Designing an antibody Fv against a DUF1508 domain protein

The Fv covers a patch of beta strands and adjoining loops on a DUF1508 domain-containing protein from Nisaea, taking in both ends of the target chain. Every structure and change in binding described here is a computational prediction, not a measurement.

Target: MIEIYIECWASPDGIRYPWSIWQDGRQVDSSHATSLYENPDEAEEAARKYCNDVLKTSPSNVVRL

Starting Fv: VH: EVQLQQSGAELVRPGALVKLSCKASGFTITNDFVHWVKQRPEQGLEWIGWIDTSNGDAIYDPRFRGKASITADTSSNTAYLQLSSLTSEDAAVYYCATIASSDGRARLYWGQGTTLTVSA VL: DIQMTQSPSSLFASLGGKVTITCKASQDIYNQLAWFQHKPGKGPRLLIHYASKLQPGIPSRFSGSGSGRDYSFSISNLEPEDIATYYCLQSWSIKTFGGGTKLEIK

Structure prediction before any mutation:
Amino acid sequence: MIEIYIECWASPDGIRYPWSIWQDGRQVDSSHATSLYENPDEAEEAARKYCNDVLKTSPSNVVRL
Amino acid sequence: EVQLQQSGAELVRPGALVKLSCKASGFTITNDFVHWVKQRPEQGLEWIGWIDTSNGDAIYDPRFRGKASITADTSSNTAYLQLSSLTSEDAAVYYCATIASSDGRARLYWGQGTTLTVSA
Amino acid sequence: DIQMTQSPSSLFASLGGKVTITCKASQDIYNQLAWFQHKPGKGPRLLIHYASKLQPGIPSRFSGSGSGRDYSFSISNLEPEDIATYYCLQSWSIKTFGGGTKLEIK
């Protein structure tokens, strides 16, 4: 089971949308502040691409908080 | 089992400083975003800010800049909220929250809350 | 800053009935809206995210809808365990909670 969380944060450089990816409740990767996105759609697209390219599966849940 | 265990109730004087703690058990906070939220009965919930525990960067809602300082100590698996120059407006219940694993699912998990009372 | 206006501030309802709570944002938030249940002595519980998506493990009698600025949350077939305060949260720009709706059941 793959879950993506897209979060929304203020930062010194504006609003950021970091993501984290969880497999069976274990975090397998996250974007952190160094992978900056300007809107939540871009962040989700990048996280889904990671799931497809690296984990070879689609996420079962995507949560935007 | 996964828990965010917050420090106990605090009674402090105006102008003082307090440091609230949020200890994780059942997981480590080496690569997490830990949130802090303020609850007052008449004002509901207010998001204070968060910390990226991987690098120690903390971000605050503008209303809490200069009031709140969020830190984390990954060696003790604990996040902290420090509140300075306390006034009656700071009296509230404070929650920490993060995404953590429970029963094979990632969930938004909250601590039990810490009551802060400010009195003369 | 995005303001969230949540209505009503309190509700009384009957077991087995239905209630609807609304949140209005001061600007478009593009479905970046979540609904939380909060009971005394516990942290808030995520029920719905992205306006209408039910979180796994949440009963289907909870539902959400809306778009743009206007969002609704409903509970059907009310049960005693639904006594709580409910909050919306926008996360399009920073995070803003609605003022909350206290639900009581008679």
């Amino acid at each position: 089971m793959i879950e993506i969380y897209i979060e929304c944060w203020a930062s010194p450089d504006g609003i950021r949308y970091p993501w984290s990816i969880w497999q069976d409740g274990r975090q397998v990767d996250s974007s952190h502040a160094t992978s900056l996105y300007e809107n939540p759609d871009e962040a989700e697209e990048a996280a889904r691409k990671y799931c497809n390219d690296v984990l070879k599966t689609s996420p079962s849940n995507v949560v935007r908080l | 089992e996964v828990q965010l265990q917050q420090s106990g109730a605090e009674l402090v004087r105006p102008g003082a400083l307090v440091k609230l703690s949020c200890k994780a058990s059942g997981f480590t906070i080496t690569n997490d975003f830990v949130h802090w939220v303020k609850q007052r009965p008449e004002q509901g919930l207010e998001w204070i800010g968060w910390i990226d525990t991987s690098n120690g960067d903390a971000i605050y809602d503008p209303r809490f800049r200069g009031k709140a300082s969020i830190t984390a100590d990954t060696s003790s698996n604990t996040a902290y909220l420090q509140l300075s120059s306390l006034t009656s407006e700071d009296a509230a219940v404070y929650y920490c929250a993060t995404i953590a694993s429970s029963d094979g699912r990632a969930r938004l998990y909250w601590g039990q809350g810490t009551t802060l009372t400010v009195s003369a | 800053d995005i303001q969230m206006t949540q209505s009503p501030s309190s509700l009384f309802a009957s077991l087995g009935g239905k209630v609807t709570i609304t949140c209005k944002a001061s600007q478009d938030i593009y479905n970046q809206l979540a609904w939380f249940q909060h009971k005394p002595g516990k942290g808030p519980r995520l029920l719905i995210h992205y306006a209408s998506k039910l979180q796994p493990g949440i009963p289907s009698r909870f539902s959400g809808s809306g778009s743009g600025r206007d969002y609704s949350f409903s509970i059907s077939n009310l049960e005693p365990e639904d006594i709580a305060t409910y909050y919306c949260l926008q996360s399009w720009s920073i995070k803003t909670f609605g003022g909350g709706t206290k639900l009581e059941i008679k």

H: and L: mark the heavy and light chains, numbered sequentially rather than by an antibody scheme. Unprefixed residues are the target's. The baseline is the best design so far, and each candidate is built on it and compared with it.

The first candidate combines H:F33L in CDR-H1, where phenylalanine lies against Glu7 and Pro18, with H:I59T in CDR-H2, where isoleucine meets Ala10 and Ser11. The modelled interaction gets stronger, so both stay. Leucine touches Glu7, Trp9 and His32, threonine hydrogen-bonds to the Ala10 backbone, and H:Asp52 bonds to His32. The added polar contacts may explain the gain.

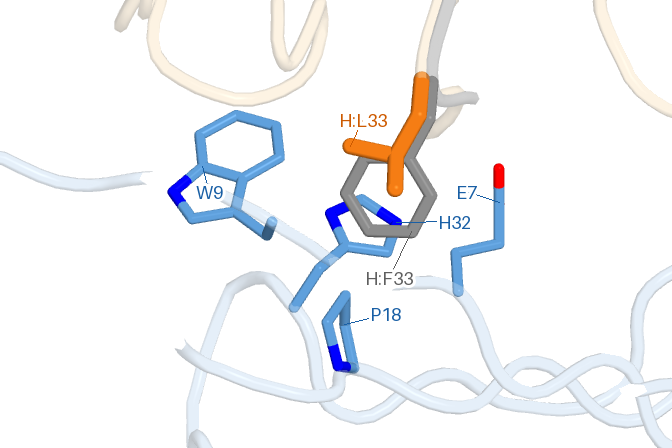
H:F33L near Glu7, Trp9, Pro18 and His32, with the old side chain gray, the new one orange and target residues blue. The close-ups each come from a single predicted structure, whose polar contacts are dashed; the discussion ignores those that don't recur across predictions.

Next come H:G104D and H:R107Y in CDR-H3, with L:S91G in CDR-L3. The glycine makes a backbone-to-backbone hydrogen bond with Gly25, the arginine grazes Tyr5, and the serine contacts Leu65. This is expected to be a much weaker binder. No reliable complex emerges, leaving the cause open.

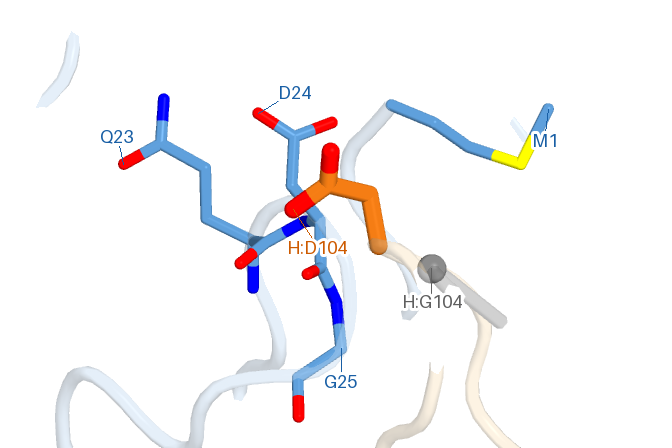
H:G104D overlaid on the baseline pose, near Asp24 and Gly25.

H:I99D changes a CDR-H3 residue resting against Tyr5, Glu7 and Trp22, while H:G104S replaces the Gly25 partner. The modelled interaction gets far weaker, and the Fv's placement is uncertain. Aspartate plausibly suits neither the aromatic rings nor acidic Glu7, though the serine could also be responsible.

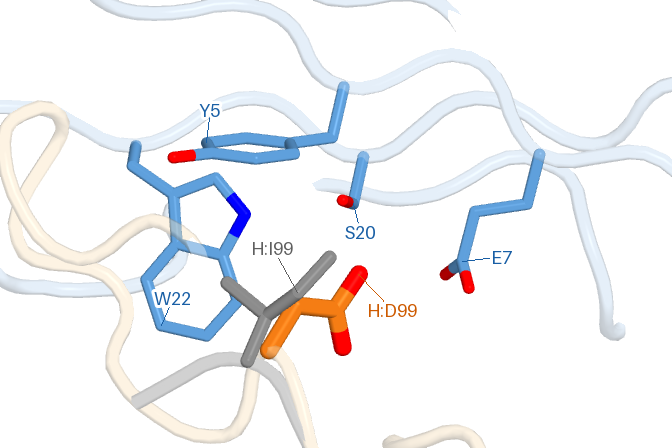
H:I99D overlaid on the baseline pose, near Tyr5, Glu7 and Trp22.

Another candidate pairs H:G104K, opposite Gly25, with L:S91F, beside Leu65. A much weaker binder is expected, with no dependable binding geometry. Both sites may be short of room.

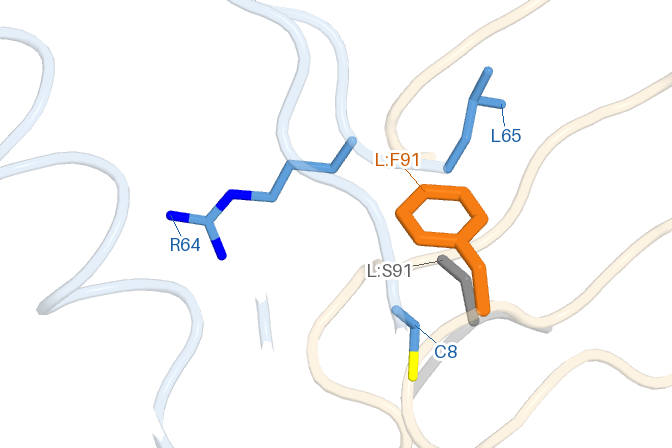
L:S91F overlaid on the baseline pose, near Arg64 and Leu65.

H:G104H alters the same glycine, alongside L:A34R in CDR-L1, where alanine just reaches Leu65. The modelled interaction weakens sharply and the pose is unresolved. The loop may need a backbone shape that favors glycine, but position 104 never changes alone.

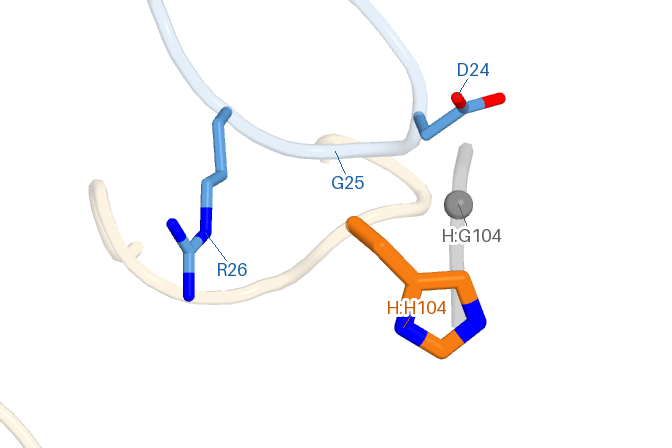
H:G104H beside Asp24, Gly25 and Arg26.

Next are H:D32K, H:D57E and H:S101N, one in each heavy-chain CDR. H:Asp32 skims Trp22, Gln27 and His32, H:Asp57 brushes Trp9, and H:Ser101 touches Gly25. The result is expected to be a stronger binder and becomes the baseline. Lysine hydrogen-bonds to Gln27, glutamate lies against Trp9, and asparagine keeps the Gly25 contact. Longer reach may outweigh the bonds H:Asn31 loses to Gln27 and His32.

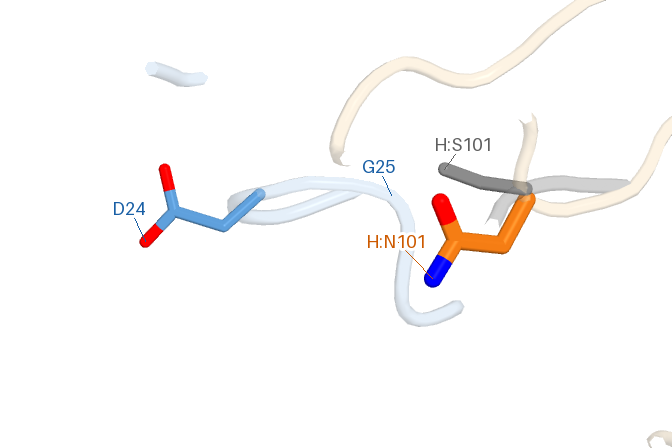
H:S101N beside Asp24 and Gly25.

The following candidate carries H:L33Y, H:D52Y, H:S102D and L:Q32L. In the baseline, H:Leu33 contacts His32, H:Asp52 only grazes it, H:Ser102 has no steady partner, and L:Gln32 touches Pro40 and hydrogen-bonds to Arg64. The modelled interaction strengthens, and all four carry forward. H:Tyr33 spans Glu7, Trp9, Pro18 and His32, hydrogen-bonding to the histidine, while H:Tyr52 meets Trp9 and His32. H:Asp102 has no steady partner either, and L:Leu32 keeps Pro40 without the Arg64 bond. Broad ring contacts are the likeliest benefit.

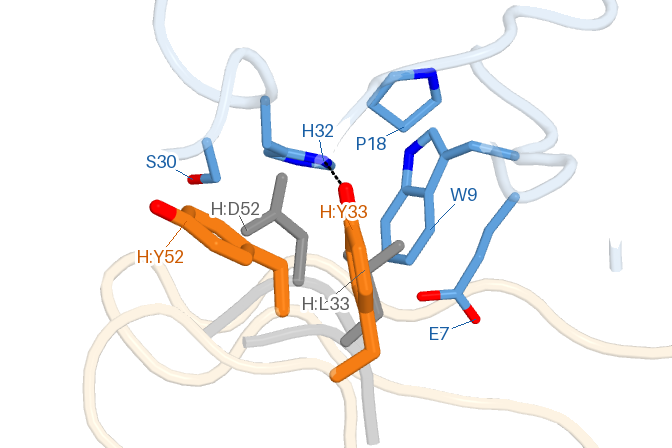
H:L33Y and H:D52Y among Glu7, Trp9, Pro18 and His32.

H:R107F replaces an arginine now salt-bridged to Glu3, and L:P56L changes a CDR-L2 proline against Asn61. The Fv is expected to be a far weaker binder, with no trustworthy pose. Phenylalanine cannot pair with Glu3's charge, and losing proline could loosen its loop.

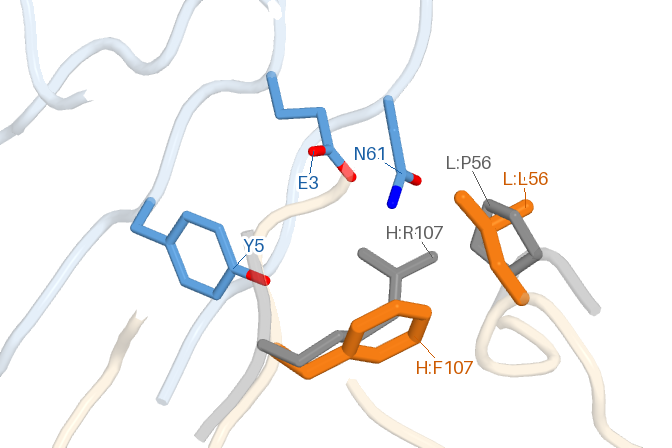
H:R107F and L:P56L with Glu3, Tyr5 and Asn61.

H:S54G changes a CDR-H2 residue with no lasting target contact, and L:I94L a CDR-L3 residue touching Ala10. The modelled interaction gets stronger, making this the baseline. Glycine has no steady partner, leucine meets Ile15 instead, and H:Trp50 gains a bond to the Cys8 backbone. A better hydrophobic fit is possible, but other contacts are lost and the explanation is unclear.

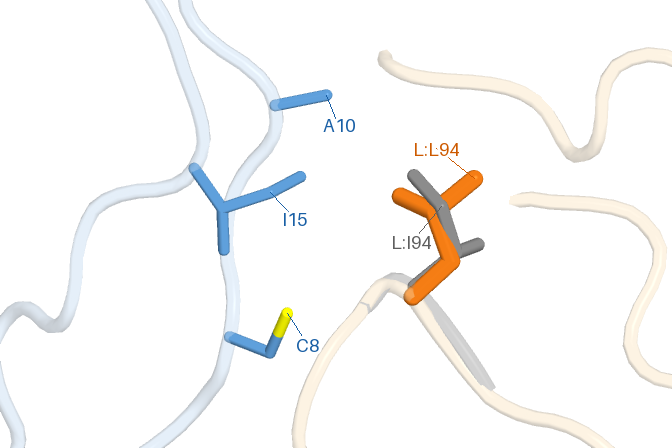
L:I94L near Cys8, Ala10 and Ile15.

Then H:N55K, at a CDR-H2 position brushing His32, joins L:S91Y beside Leu65. A much weaker binder is expected. Lysine only grazes Ala33. Tyrosine contacts Arg64 and Leu65 and bonds to the Arg64 backbone, but the bonds from H:Tyr33 to His32 and H:His35 to Glu7 disappear. The larger ring may push the heavy chain out of alignment.

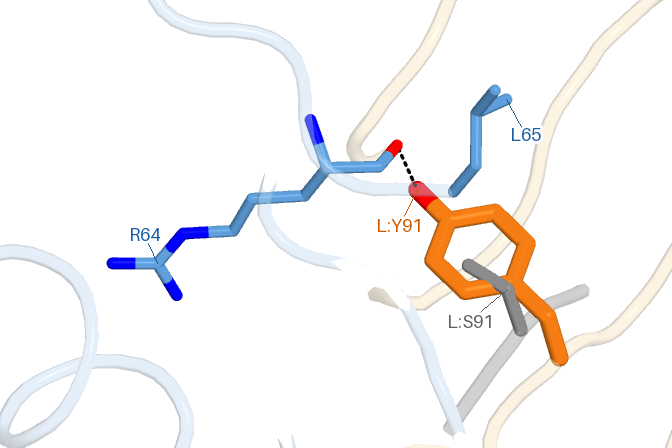
L:S91Y beside Arg64 and Leu65.

H:W50M, H:E57W and H:N101H arrive together. The original tryptophan lies on Trp9 and bonds to the Cys8 backbone, the glutamate skims Trp9, and the asparagine contacts Gly25. The modelled interaction gets weaker. Methionine keeps only Trp9, H:Trp57 touches Trp9 and Pro12 and bonds to the Ala10 backbone, and histidine adds a bond to Arg26. These mostly richer contacts do not explain the decline.

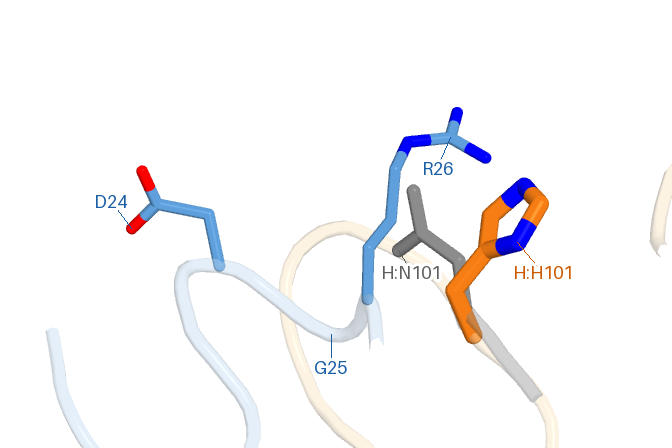
H:N101H beside Asp24, Gly25 and Arg26.

H:Y52D removes the ring against Trp9 and His32, while H:R105V shortens a CDR-H3 side chain touching Met1. This candidate is expected to be a much weaker binder. Valine retains Met1, but aspartate only brushes His32 and Ala33, the Fv shifts, and H:Tyr33 loses Trp9 and its His32 bond. The tyrosines may support each other.

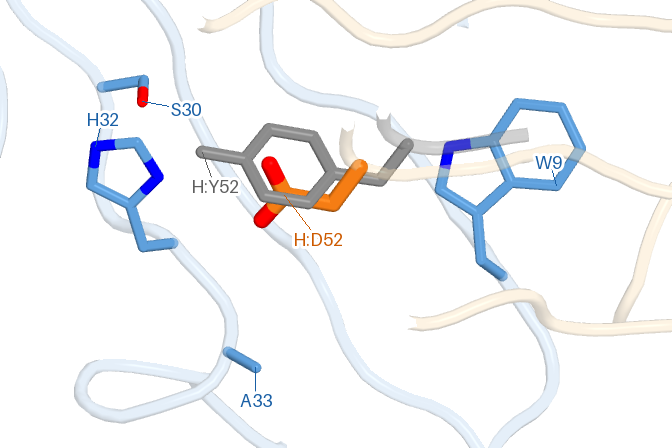
H:Y52D near Trp9, His32 and Ala33.

H:Y33V and H:Y52H replace both tyrosines, which share Trp9 and His32, with H:Tyr33 also covering Glu7 and Pro18. The modelled interaction becomes far weaker. Both replacements contact only His32, and H:Trp50 loses its Cys8 bond. The smaller side chains probably leave this patch underfilled.

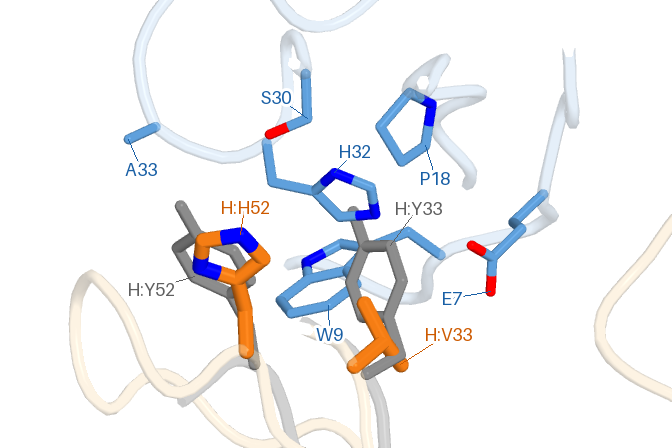
H:Y33V and H:Y52H near Glu7, Trp9, Pro18 and His32.

H:W50M returns with H:T59I. Both old residues touch Trp9, and the tryptophan also bonds to Cys8. The candidate is expected to be a stronger binder, so both edits stay. Methionine and isoleucine lie against Trp9, isoleucine adds Ala10, and H:Glu57 regains Trp9. Nonpolar packing seems to compensate for the lost bond, suggesting the earlier decline with methionine came from its companion edits.

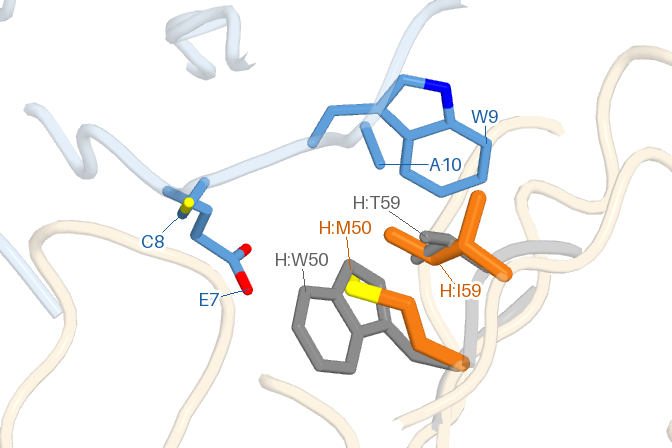
H:W50M and H:T59I near Cys8, Trp9 and Ala10.

Next come H:Y33M, H:I59W, H:R105W and H:A106K. The tyrosine covers Glu7, Trp9, Pro18 and His32, isoleucine meets Trp9 and Ala10, and arginine touches Met1. Alanine sits against Tyr5 and Trp22, its backbone bonding to Glu3 and Tyr5. The modelled interaction gets much weaker, with no credible placement. Crowding at H:106 is one possibility among several.

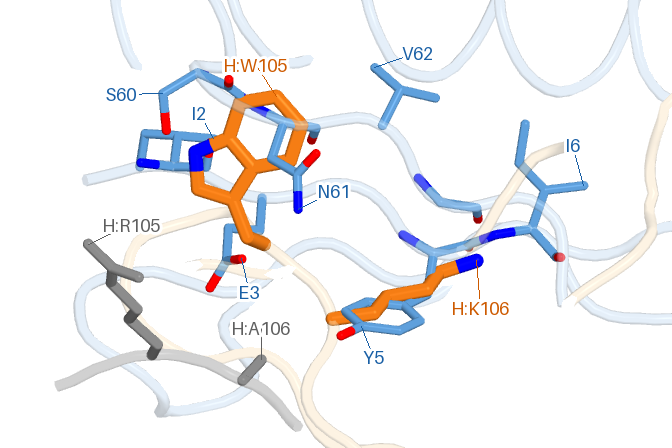
H:A106K and H:R105W overlaid on the baseline pose, near Glu3, Tyr5 and Val63.

The best design is therefore the baseline reached with H:W50M and H:T59I. Its predicted interface is confident, and it is expected to be a much stronger binder than the start. It carries H:D32K, H:F33Y, H:W50M, H:D52Y, H:S54G, H:D57E, H:S101N, H:S102D, L:Q32L and L:I94L, with the original H:Ile59 restored.

Final Fv: VH: EVQLQQSGAELVRPGALVKLSCKASGFTITNKYVHWVKQRPEQGLEWIGMIYTGNGEAIYDPRFRGKASITADTSSNTAYLQLSSLTSEDAAVYYCATIANDDGRARLYWGQGTTLTVSA VL: DIQMTQSPSSLFASLGGKVTITCKASQDIYNLLAWFQHKPGKGPRLLIHYASKLQPGIPSRFSGSGSGRDYSFSISNLEPEDIATYYCLQSWSLKTFGGGTKLEIK

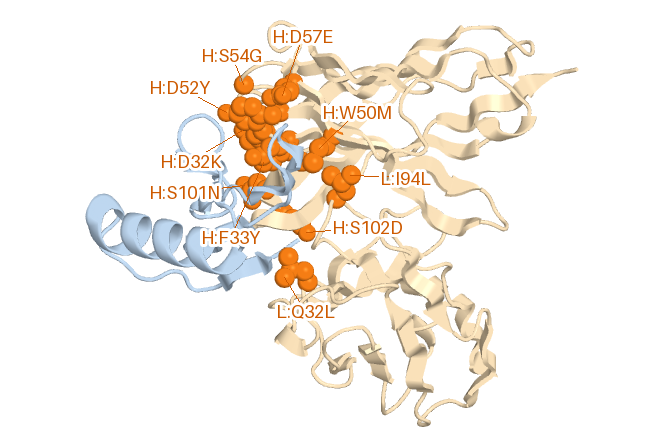
The final complex, with the target pale blue, the Fv pale orange and side chains differing from the start as orange spheres.

For this target, the predictions favor tyrosines at H:33 and H:52 across Trp9 and His32, with nonpolar H:Met50 and H:Ile59 around Trp9 and H:His35 bonding to Glu7. In CDR-H3 they favor hydrophobic H:Ile99 against Tyr5 and Trp22, small H:Gly104 and H:Ala106 making backbone bonds, and positive H:Arg107 facing Glu3. On the light chain, they favor leucines against Pro40 and Ile15, and a small serine at L:91 beside Leu65.

Although the edits always come in groups, the predictions argue against replacing H:Gly104, putting a ring at L:91, shrinking the tyrosines, placing acid at H:99 or removing the charge at H:107.